Questions about a nanobody for an RNA polymerase domain

The target is a Paenibacillus protein containing an RNA polymerase alpha subunit C-terminal domain, and the binder is a 120-residue nanobody.

Target sequence: MMMSDVSVFQPLKTNFSISSECLGKDITFLLEISGPDYDEGATLKLVNTLRRNGFSTIEDVVSVSAKRIQLLKWIGDKSFTQLLVLLKKAERN

Starting nanobody: EVQLVESGGGLVQAGGSLRLSCAASGFTVSDYVMTWYRQAPGKEREWVAAITRGGFTLYADSVKGRFTISRDNSKNTVYLQMNSLKPEDTAVYYCNVFLFDSSNYGTSYWGQGTQVTVSS

The predicted pose of the binder on its target:
Amino acid sequence: MMMSDVSVFQPLKTNFSISSECLGKDITFLLEISGPDYDEGATLKLVNTLRRNGFSTIEDVVSVSAKRIQLLKWIGDKSFTQLLVLLKKAERN
Amino acid sequence: EVQLVESGGGLVQAGGSLRLSCAASGFTVSDYVMTWYRQAPGKEREWVAAITRGGFTLYADSVKGRFTISRDNSKNTVYLQMNSLKPEDTAVYYCNVFLFDSSNYGTSYWGQGTQVTVSS
């Protein structure tokens, strides 16, 4: 992951090649792609936190910087890391 | 072969109820997150509800308290109970699943949709 370089201040979409179809999907897509190897409870918390902070679609999430997301209330290190992993997985789909 | 077949749509007066069904084949519904989306004419497709592998349910604010997603694993079917219907609920309703293969590539599968029309 590239969160330690200068891109932390750029919109997340500059670090991920996410399709137009995926960008239009609701943030519950993060649950859909998480799969059985991921902690469903943690992914649910991530999705609920993003929605409480006004994020509805994948496009909403990737249109802001990693720095902005790290400053959201209730976002811990585990949730932020999980978001990046799931966004990387979303690129492949 | 993966298939999703929606049914149960129709014409209903405002305040009425409908139950949509999504019969799934080619995979087990309880192994995946199952979702409902809807699309009204001239609008973008809108997320409505989801049921997780563990059975937790999520709803769009516009339908909370009126719609209930559920599943019957013995019939491999997901339902959307729609109560207190409003003209704004008029749309084609789609069932959706995102499946992974053994190579970790995923694909979204959509049904053909079922029309819900709510008259005033």

The site spans the target's helices and loops from Glu21 to Arg51, plus its tail around Lys89 and Asn93. Numbering runs sequentially along each chain, without an antibody scheme. Every structure here, and every gain, loss or tie in binding, is a computed estimate and not a measurement. Each mutant carries substitutions in the nanobody and is compared with the reference, the best design so far.

What's the binding outcome of T35Y, G54P and F100Y together?

Prediction: A large reduction, with no reliable placement on the target. In the starting binder, Thr35 in CDR1 grazes target Glu32, Gly54 in CDR2 hydrogen-bonds through its backbone to target Glu40, and Phe100 in CDR3 rests against target Lys89. Proline lacks a backbone NH and both tyrosines add bulk, but this mutant cannot separate those effects.

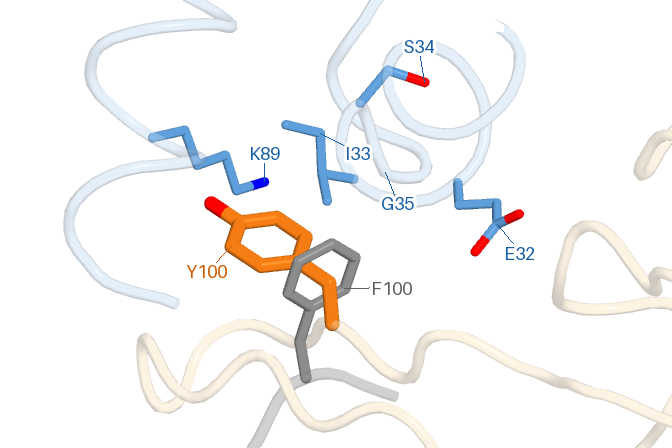
F100Y, overlaid on the reference pose near target Ile33 and Lys89, with the old side chain gray, the new one orange and target residues blue. Dashes in these pictures mark polar contacts in a single prediction; a bond that most other predictions lack is treated as absent in the text.

What would you expect T35I, F98Y and G106A to do to binding, if anything?

Prediction: Probably weaken it greatly. Binder Phe98 in CDR3 lies against target Phe29, Glu32, Ile33 and Asn93, and binder Gly106 makes a backbone hydrogen bond to Asn93. Both positions grow slightly while binder Thr35 loses its hydroxyl. The complex becomes too uncertain to show which change matters.

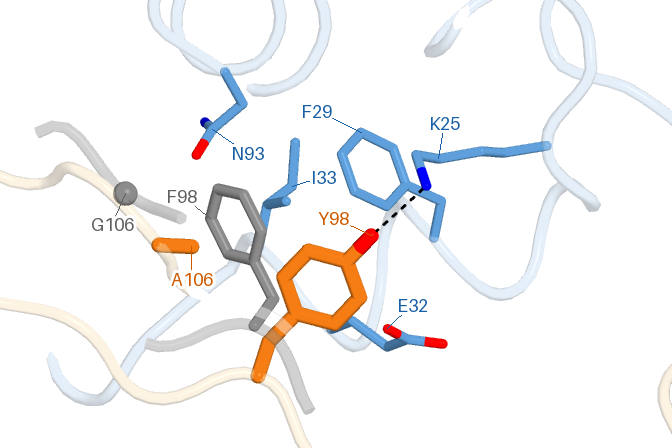
F98Y and G106A near target Phe29, Glu32, Ile33 and Asn93.

Might the S103A mutant be expected to bind more poorly?

Prediction: No; it should bind better. Serine and alanine at this CDR3 position both just brush target Arg92, so local contacts don't explain the gain. Elsewhere, binder Asn96 gains a hydrogen bond to target Lys25, while binder Arg53 loses its salt bridge to target Glu40. This mutant becomes the reference.

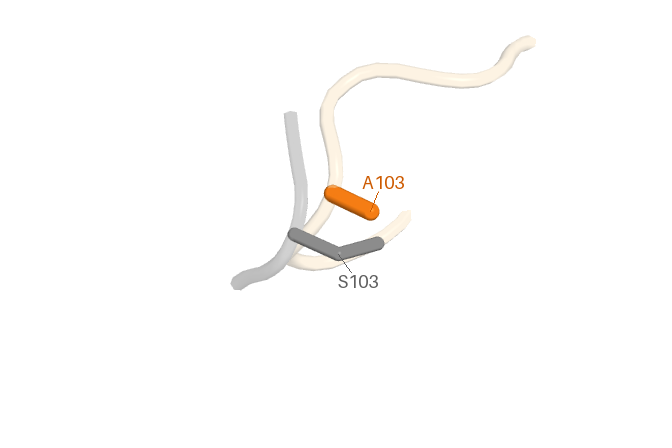
S103A, with no target residue close enough to be drawn.

What's the binding outcome of F98V?

Prediction: A reduction. The binder's phenylalanine reaches target Phe29, Glu32, Ile33 and Asn93, whereas valine keeps only Glu32. Other contacts rearrange: binder Tyr37 trades its hydrogen bond to the target's Asp26 backbone for one to Glu32, and binder Val33 and Trp47 lose target Leu31 and Arg51, respectively. Valine is probably too short to cover this largely hydrophobic patch.

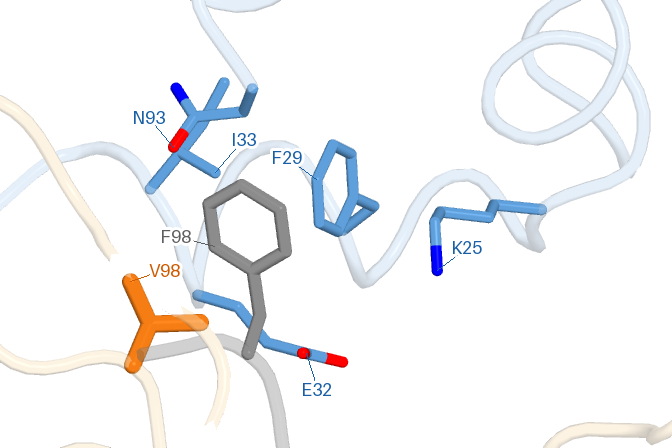
F98V near target Phe29, Glu32, Ile33 and Asn93.

How would you expect R53H to affect binding?

Prediction: Probably weaken it greatly, leaving no dependable binding mode. Binder Arg53 in CDR2 only skims target Gly35 and Glu40 in the reference, too little contact to explain such a loss. Histidine is shorter and mostly neutral, so reach or positive charge near the acidic Glu40 may matter.

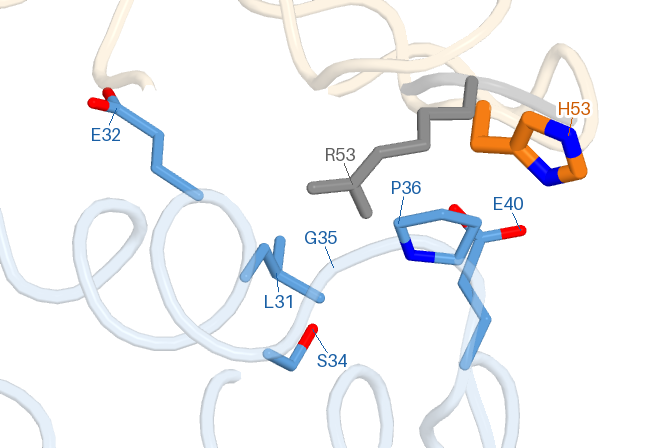
R53H near target Gly35, Pro36 and Glu40.

Might the mutant with V33Y, L58P and S108N bind more poorly?

Prediction: Yes, far poorer binding is expected, and its position on the target is unresolved. Binder Val33 fits against target Leu31 and Glu32, binder Leu58 meets target Leu44, and binder Ser108 hydrogen-bonds to target Lys25. Tyrosine could crowd the first contact, proline could distort the strand bearing the second, and asparagine could misalign the third.

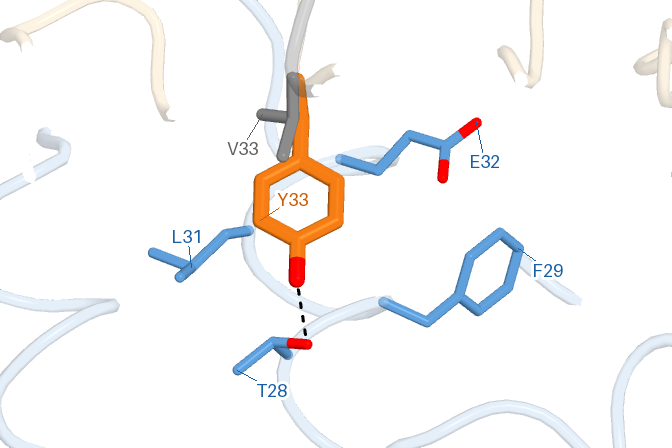
V33Y near target Thr28, Phe29, Leu31 and Glu32.

What's the binding outcome of N104Y with G106L?

Prediction: A large reduction, with no trustworthy complex. In the binder's CDR3, Asn104 leans on target Arg92 and the Gly106 backbone bonds to target Asn93. Two bulkier side chains may not fit beside the target's tail, though either could be responsible.

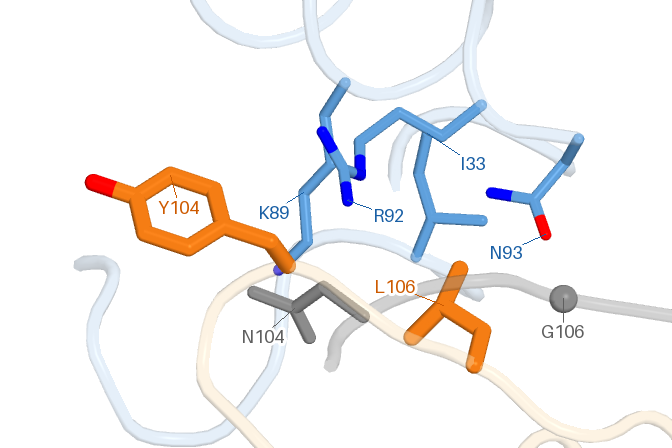
G106L and N104Y near target Lys89, Arg92 and Asn93.

What should N104G and S108E do to binding, if anything?

Prediction: Probably weaken it greatly. Glycine removes the binder side chain that meets target Arg92, and glutamate replaces the serine bonded to target Lys25. A salt bridge to that lysine looks plausible, but target Glu21 is also nearby and could repel an acid. No credible arrangement emerges to settle the matter.

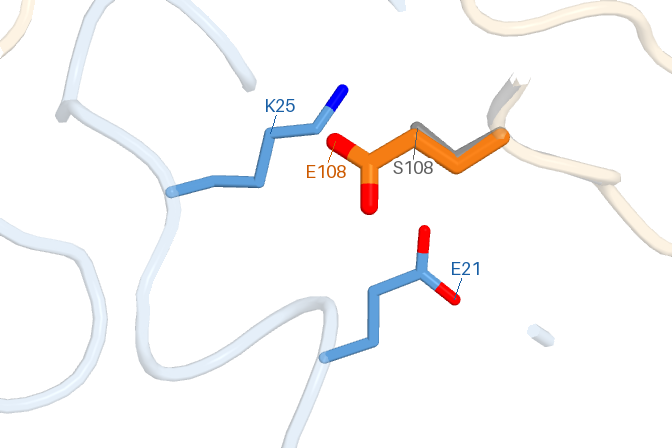
S108E, overlaid on the reference pose near target Glu21 and Lys25.

Might G54P alone be expected to make binding poorer?

Prediction: Yes, much poorer, with no well-defined fit. Binder Gly54 hydrogen-bonds through its backbone to target Glu40. Proline cannot donate such a bond and restricts how the loop bends, either of which could explain the loss. This substitution might also be enough to account for the first mutant's result.

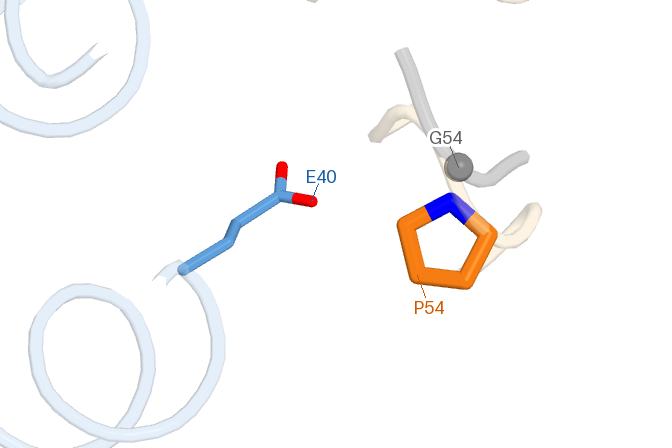
G54P beside target Glu40.

What's the binding outcome of R53S?

Prediction: A large reduction, and the nanobody has no convincing seat. Serine is polar but lacks the length and charge of the binder's arginine. As with histidine, the light contacts with target Gly35 and Glu40 understate how much the position seems to matter.

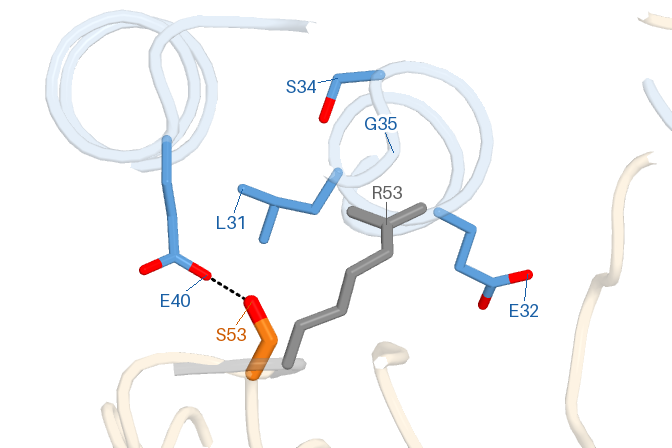
R53S near target Ser34, Gly35 and Glu40.

And what would you expect R53L to do to binding?

Prediction: Probably weaken it greatly, again leaving the complex undetermined. Leucine restores some hydrocarbon bulk at binder position 53, but no charge. Since ring-shaped, small polar and hydrophobic replacements all fare badly, arginine's long, positive side chain seems to suit the surface around target Glu40.

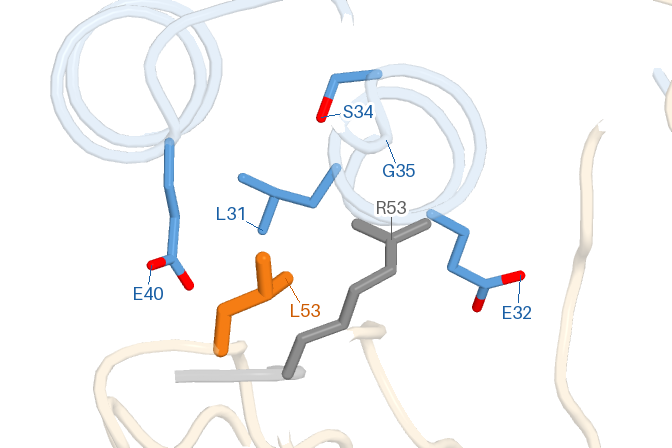
R53L near target Glu32, Gly35 and Glu40.

Might the mutant with T52Q and F98M bind more poorly?

Prediction: Yes, far poorer binding is expected, with no secure orientation. Binder Thr52 nestles against target Glu40 and hydrogen-bonds to it, a spacing that the longer glutamine may not preserve. Methionine keeps binder position 98 hydrophobic but removes the flat ring facing target Phe29 and Ile33. Their shares of the loss are unknown.

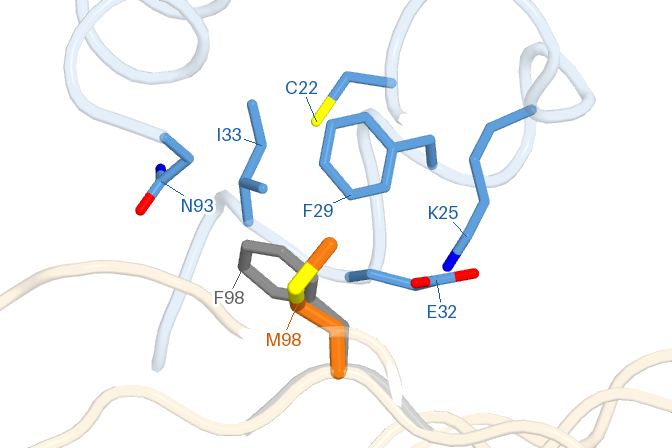
F98M, overlaid on the reference pose near target Phe29, Glu32, Ile33 and Asn93.

What's the binding outcome of V33I, F56L and F98Y together?

Prediction: A large reduction, although each swap is conservative. Isoleucine adds a carbon where the binder meets target Leu31 and Glu32, leucine replaces a ring lying on target Leu44, and tyrosine adds a hydroxyl near target Phe29 and Ile33. The modelled complex is too doubtful to reveal a culprit.

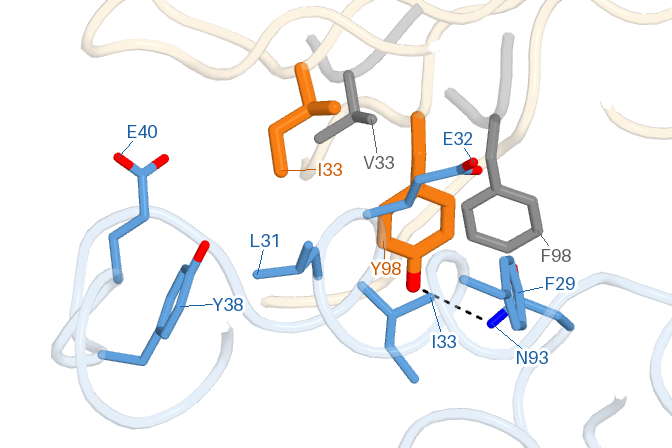
F98Y and V33I near target Phe29, Leu31, Glu32 and Ile33.

How would you expect L58N, N104G and S108D to affect binding?

Prediction: Probably weaken it greatly, with no clear way for the chains to meet. The binder puts a polar amide in place of a leucine facing target Leu44, loses the side chain touching target Arg92, and swaps the serine bonded to target Lys25 for an acid. Any of these could contribute.

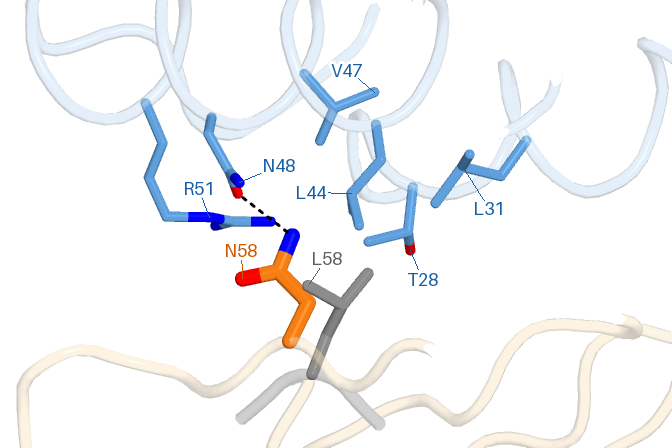
L58N near target Leu44, Val47, Asn48 and Arg51.

Might the mutant with T52F and G54R bind more poorly?

Prediction: Yes, much poorer binding is expected, and no reliable structure results. Binder Thr52 and Gly54 both hydrogen-bond to target Glu40. Phenylalanine removes the threonine hydroxyl, and arginine, despite its complementary charge, may be hard to fit into a turn built around glycine.

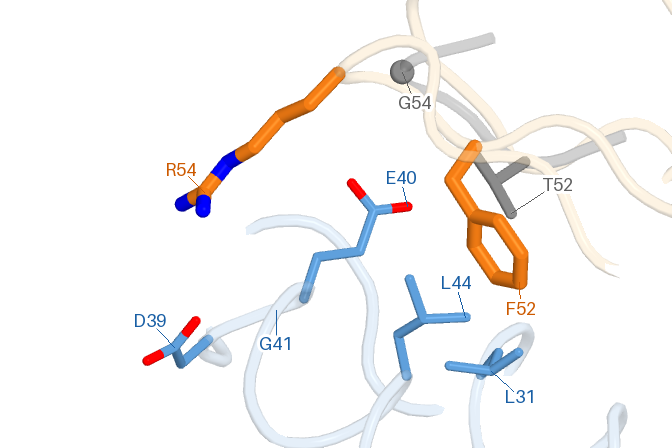
T52F and G54R near target Asp39, Glu40 and Leu44.

What's the binding outcome of F98Y with Y105W?

Prediction: An improvement. Binder Tyr98 keeps the ring contacts with target Phe29, Glu32 and Ile33 but gives up Asn93. Binder position 105 goes from grazing target Arg92 to resting its tryptophan on Asn93, while binder Gly106 loses its backbone bond to that residue. Neither substitution can be credited alone, but tyrosine is evidently tolerated here, so the earlier losses involving F98Y may stem from its companions. Both substitutions join S103A in the new reference.

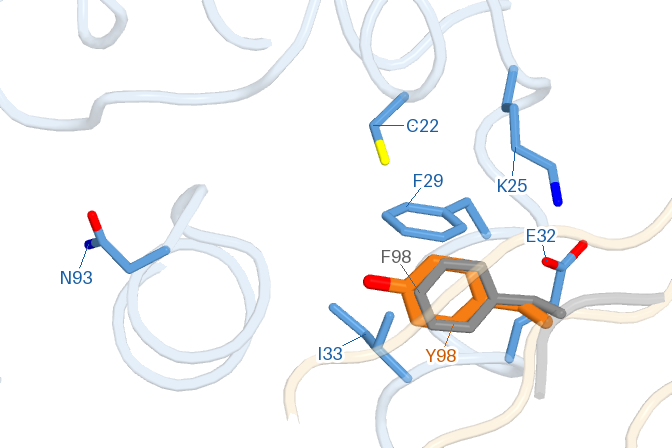
F98Y near target Phe29, Glu32, Ile33 and Asn93.

What would you expect N104G by itself to do to binding?

Prediction: Probably weaken it. Binder Asn104 has no lasting target contact in this reference, and glycine only brushes target Arg92, so contacts don't explain the loss. Glycine may make CDR3 more flexible and costlier to hold in place.

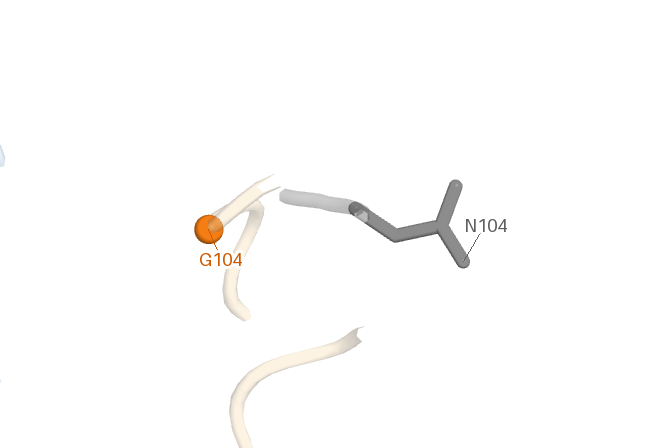
N104G, with the reference binder overlaid on the mutant's pose and no target residue close enough to be drawn.

Might the mutant with R53N and S108G bind more poorly?

Prediction: Yes, far poorer binding is expected, with no believable placement. In this reference, binder Arg53 lies along target Gly35 and Pro36, hydrogen-bonds to the Gly35 backbone, and bonds through its own backbone to target Glu40. Binder Ser108 now hydrogen-bonds to target Glu21. Losing the arginine fits the earlier pattern, but losing the serine hydroxyl may also count.

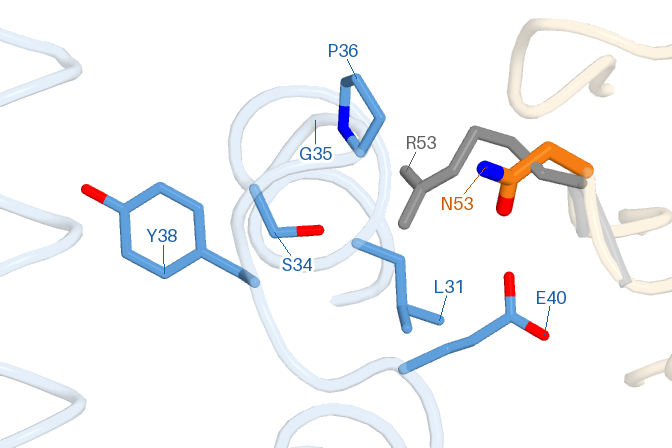
R53N, overlaid on the reference pose near target Gly35, Pro36 and Glu40.

What's the binding outcome of D31S, F56N and W105R together?

Prediction: An improvement. Binder Asn56 keeps the phenylalanine's contact with target Leu44 and adds a hydrogen bond to target Glu40. Binder position 31 makes no persistent contact before or after, and Arg105 only skims target Asn93, where tryptophan sat more closely. The new bond is an appealing explanation, as is a more positive binder facing several target acids, but no substitution is tested alone. This mutant becomes the reference.

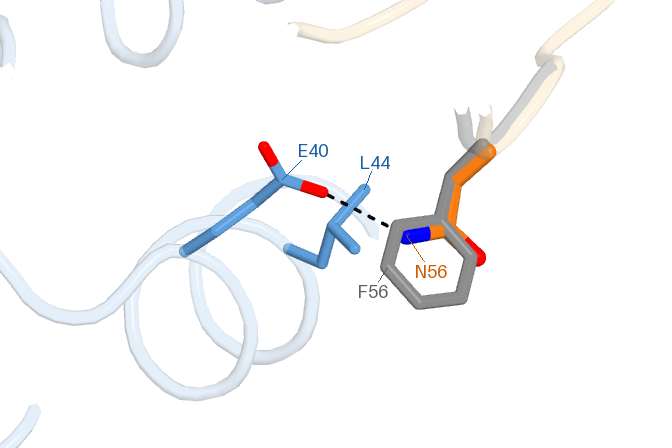
F56N beside target Glu40 and Leu44.

The best design overall carries D31S, F56N, F98Y, S103A and Y105R, the last by way of tryptophan. It is predicted to bind far better than the starting nanobody, with a confidently modelled interface.

Final nanobody: EVQLVESGGGLVQAGGSLRLSCAASGFTVSSYVMTWYRQAPGKEREWVAAITRGGNTLYADSVKGRFTISRDNSKNTVYLQMNSLKPEDTAVYYCNVYLFDSANRGTSYWGQGTQVTVSS

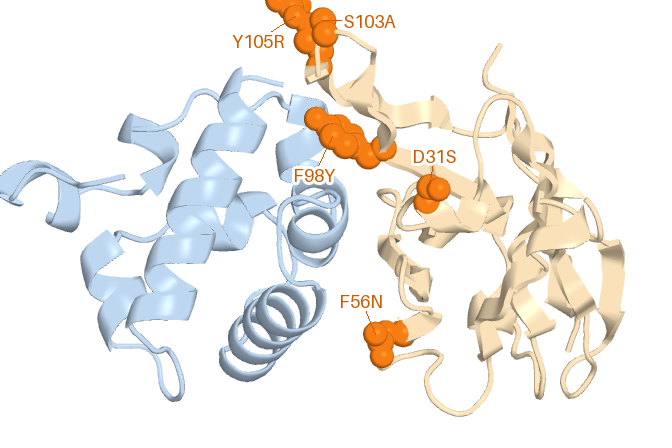
The whole final complex, with the target pale blue, the binder pale orange and side chains that differ from the start shown as orange spheres.

What does this target want from a binder?

The predictions favor a CDR2 that surrounds target Glu40 with hydrogen bonds, from the binder's Thr52, Asn56 and the backbones of Arg53 and Gly54. They also favor an aromatic ring at binder position 98, covering target Phe29, Glu32 and Ile33. Hydrophobic binder residues extend the interface: Val33 on target Leu31, Leu58 on Leu44, Phe100 on Ile33 and Lys89, and framework Trp47 on Asp26, Thr28 and Arg51. Polar groups complete it, with binder Thr35 bonding to target Glu32, Tyr37 to the Asp26 backbone, Asn96 and Ser108 to Lys25, Trp110 to Glu21, and the Gly106 backbone to Asn93.

The clearest things to avoid in the binder, each predicted to weaken binding on its own, are histidine, serine or leucine at 53, proline at 54, valine at 98 and glycine at 104. Larger side chains at 33, 35, 52 and 106, and replacements for Leu58 or Ser108, fare badly too, but appear only in combinations, so those cautions are less certain.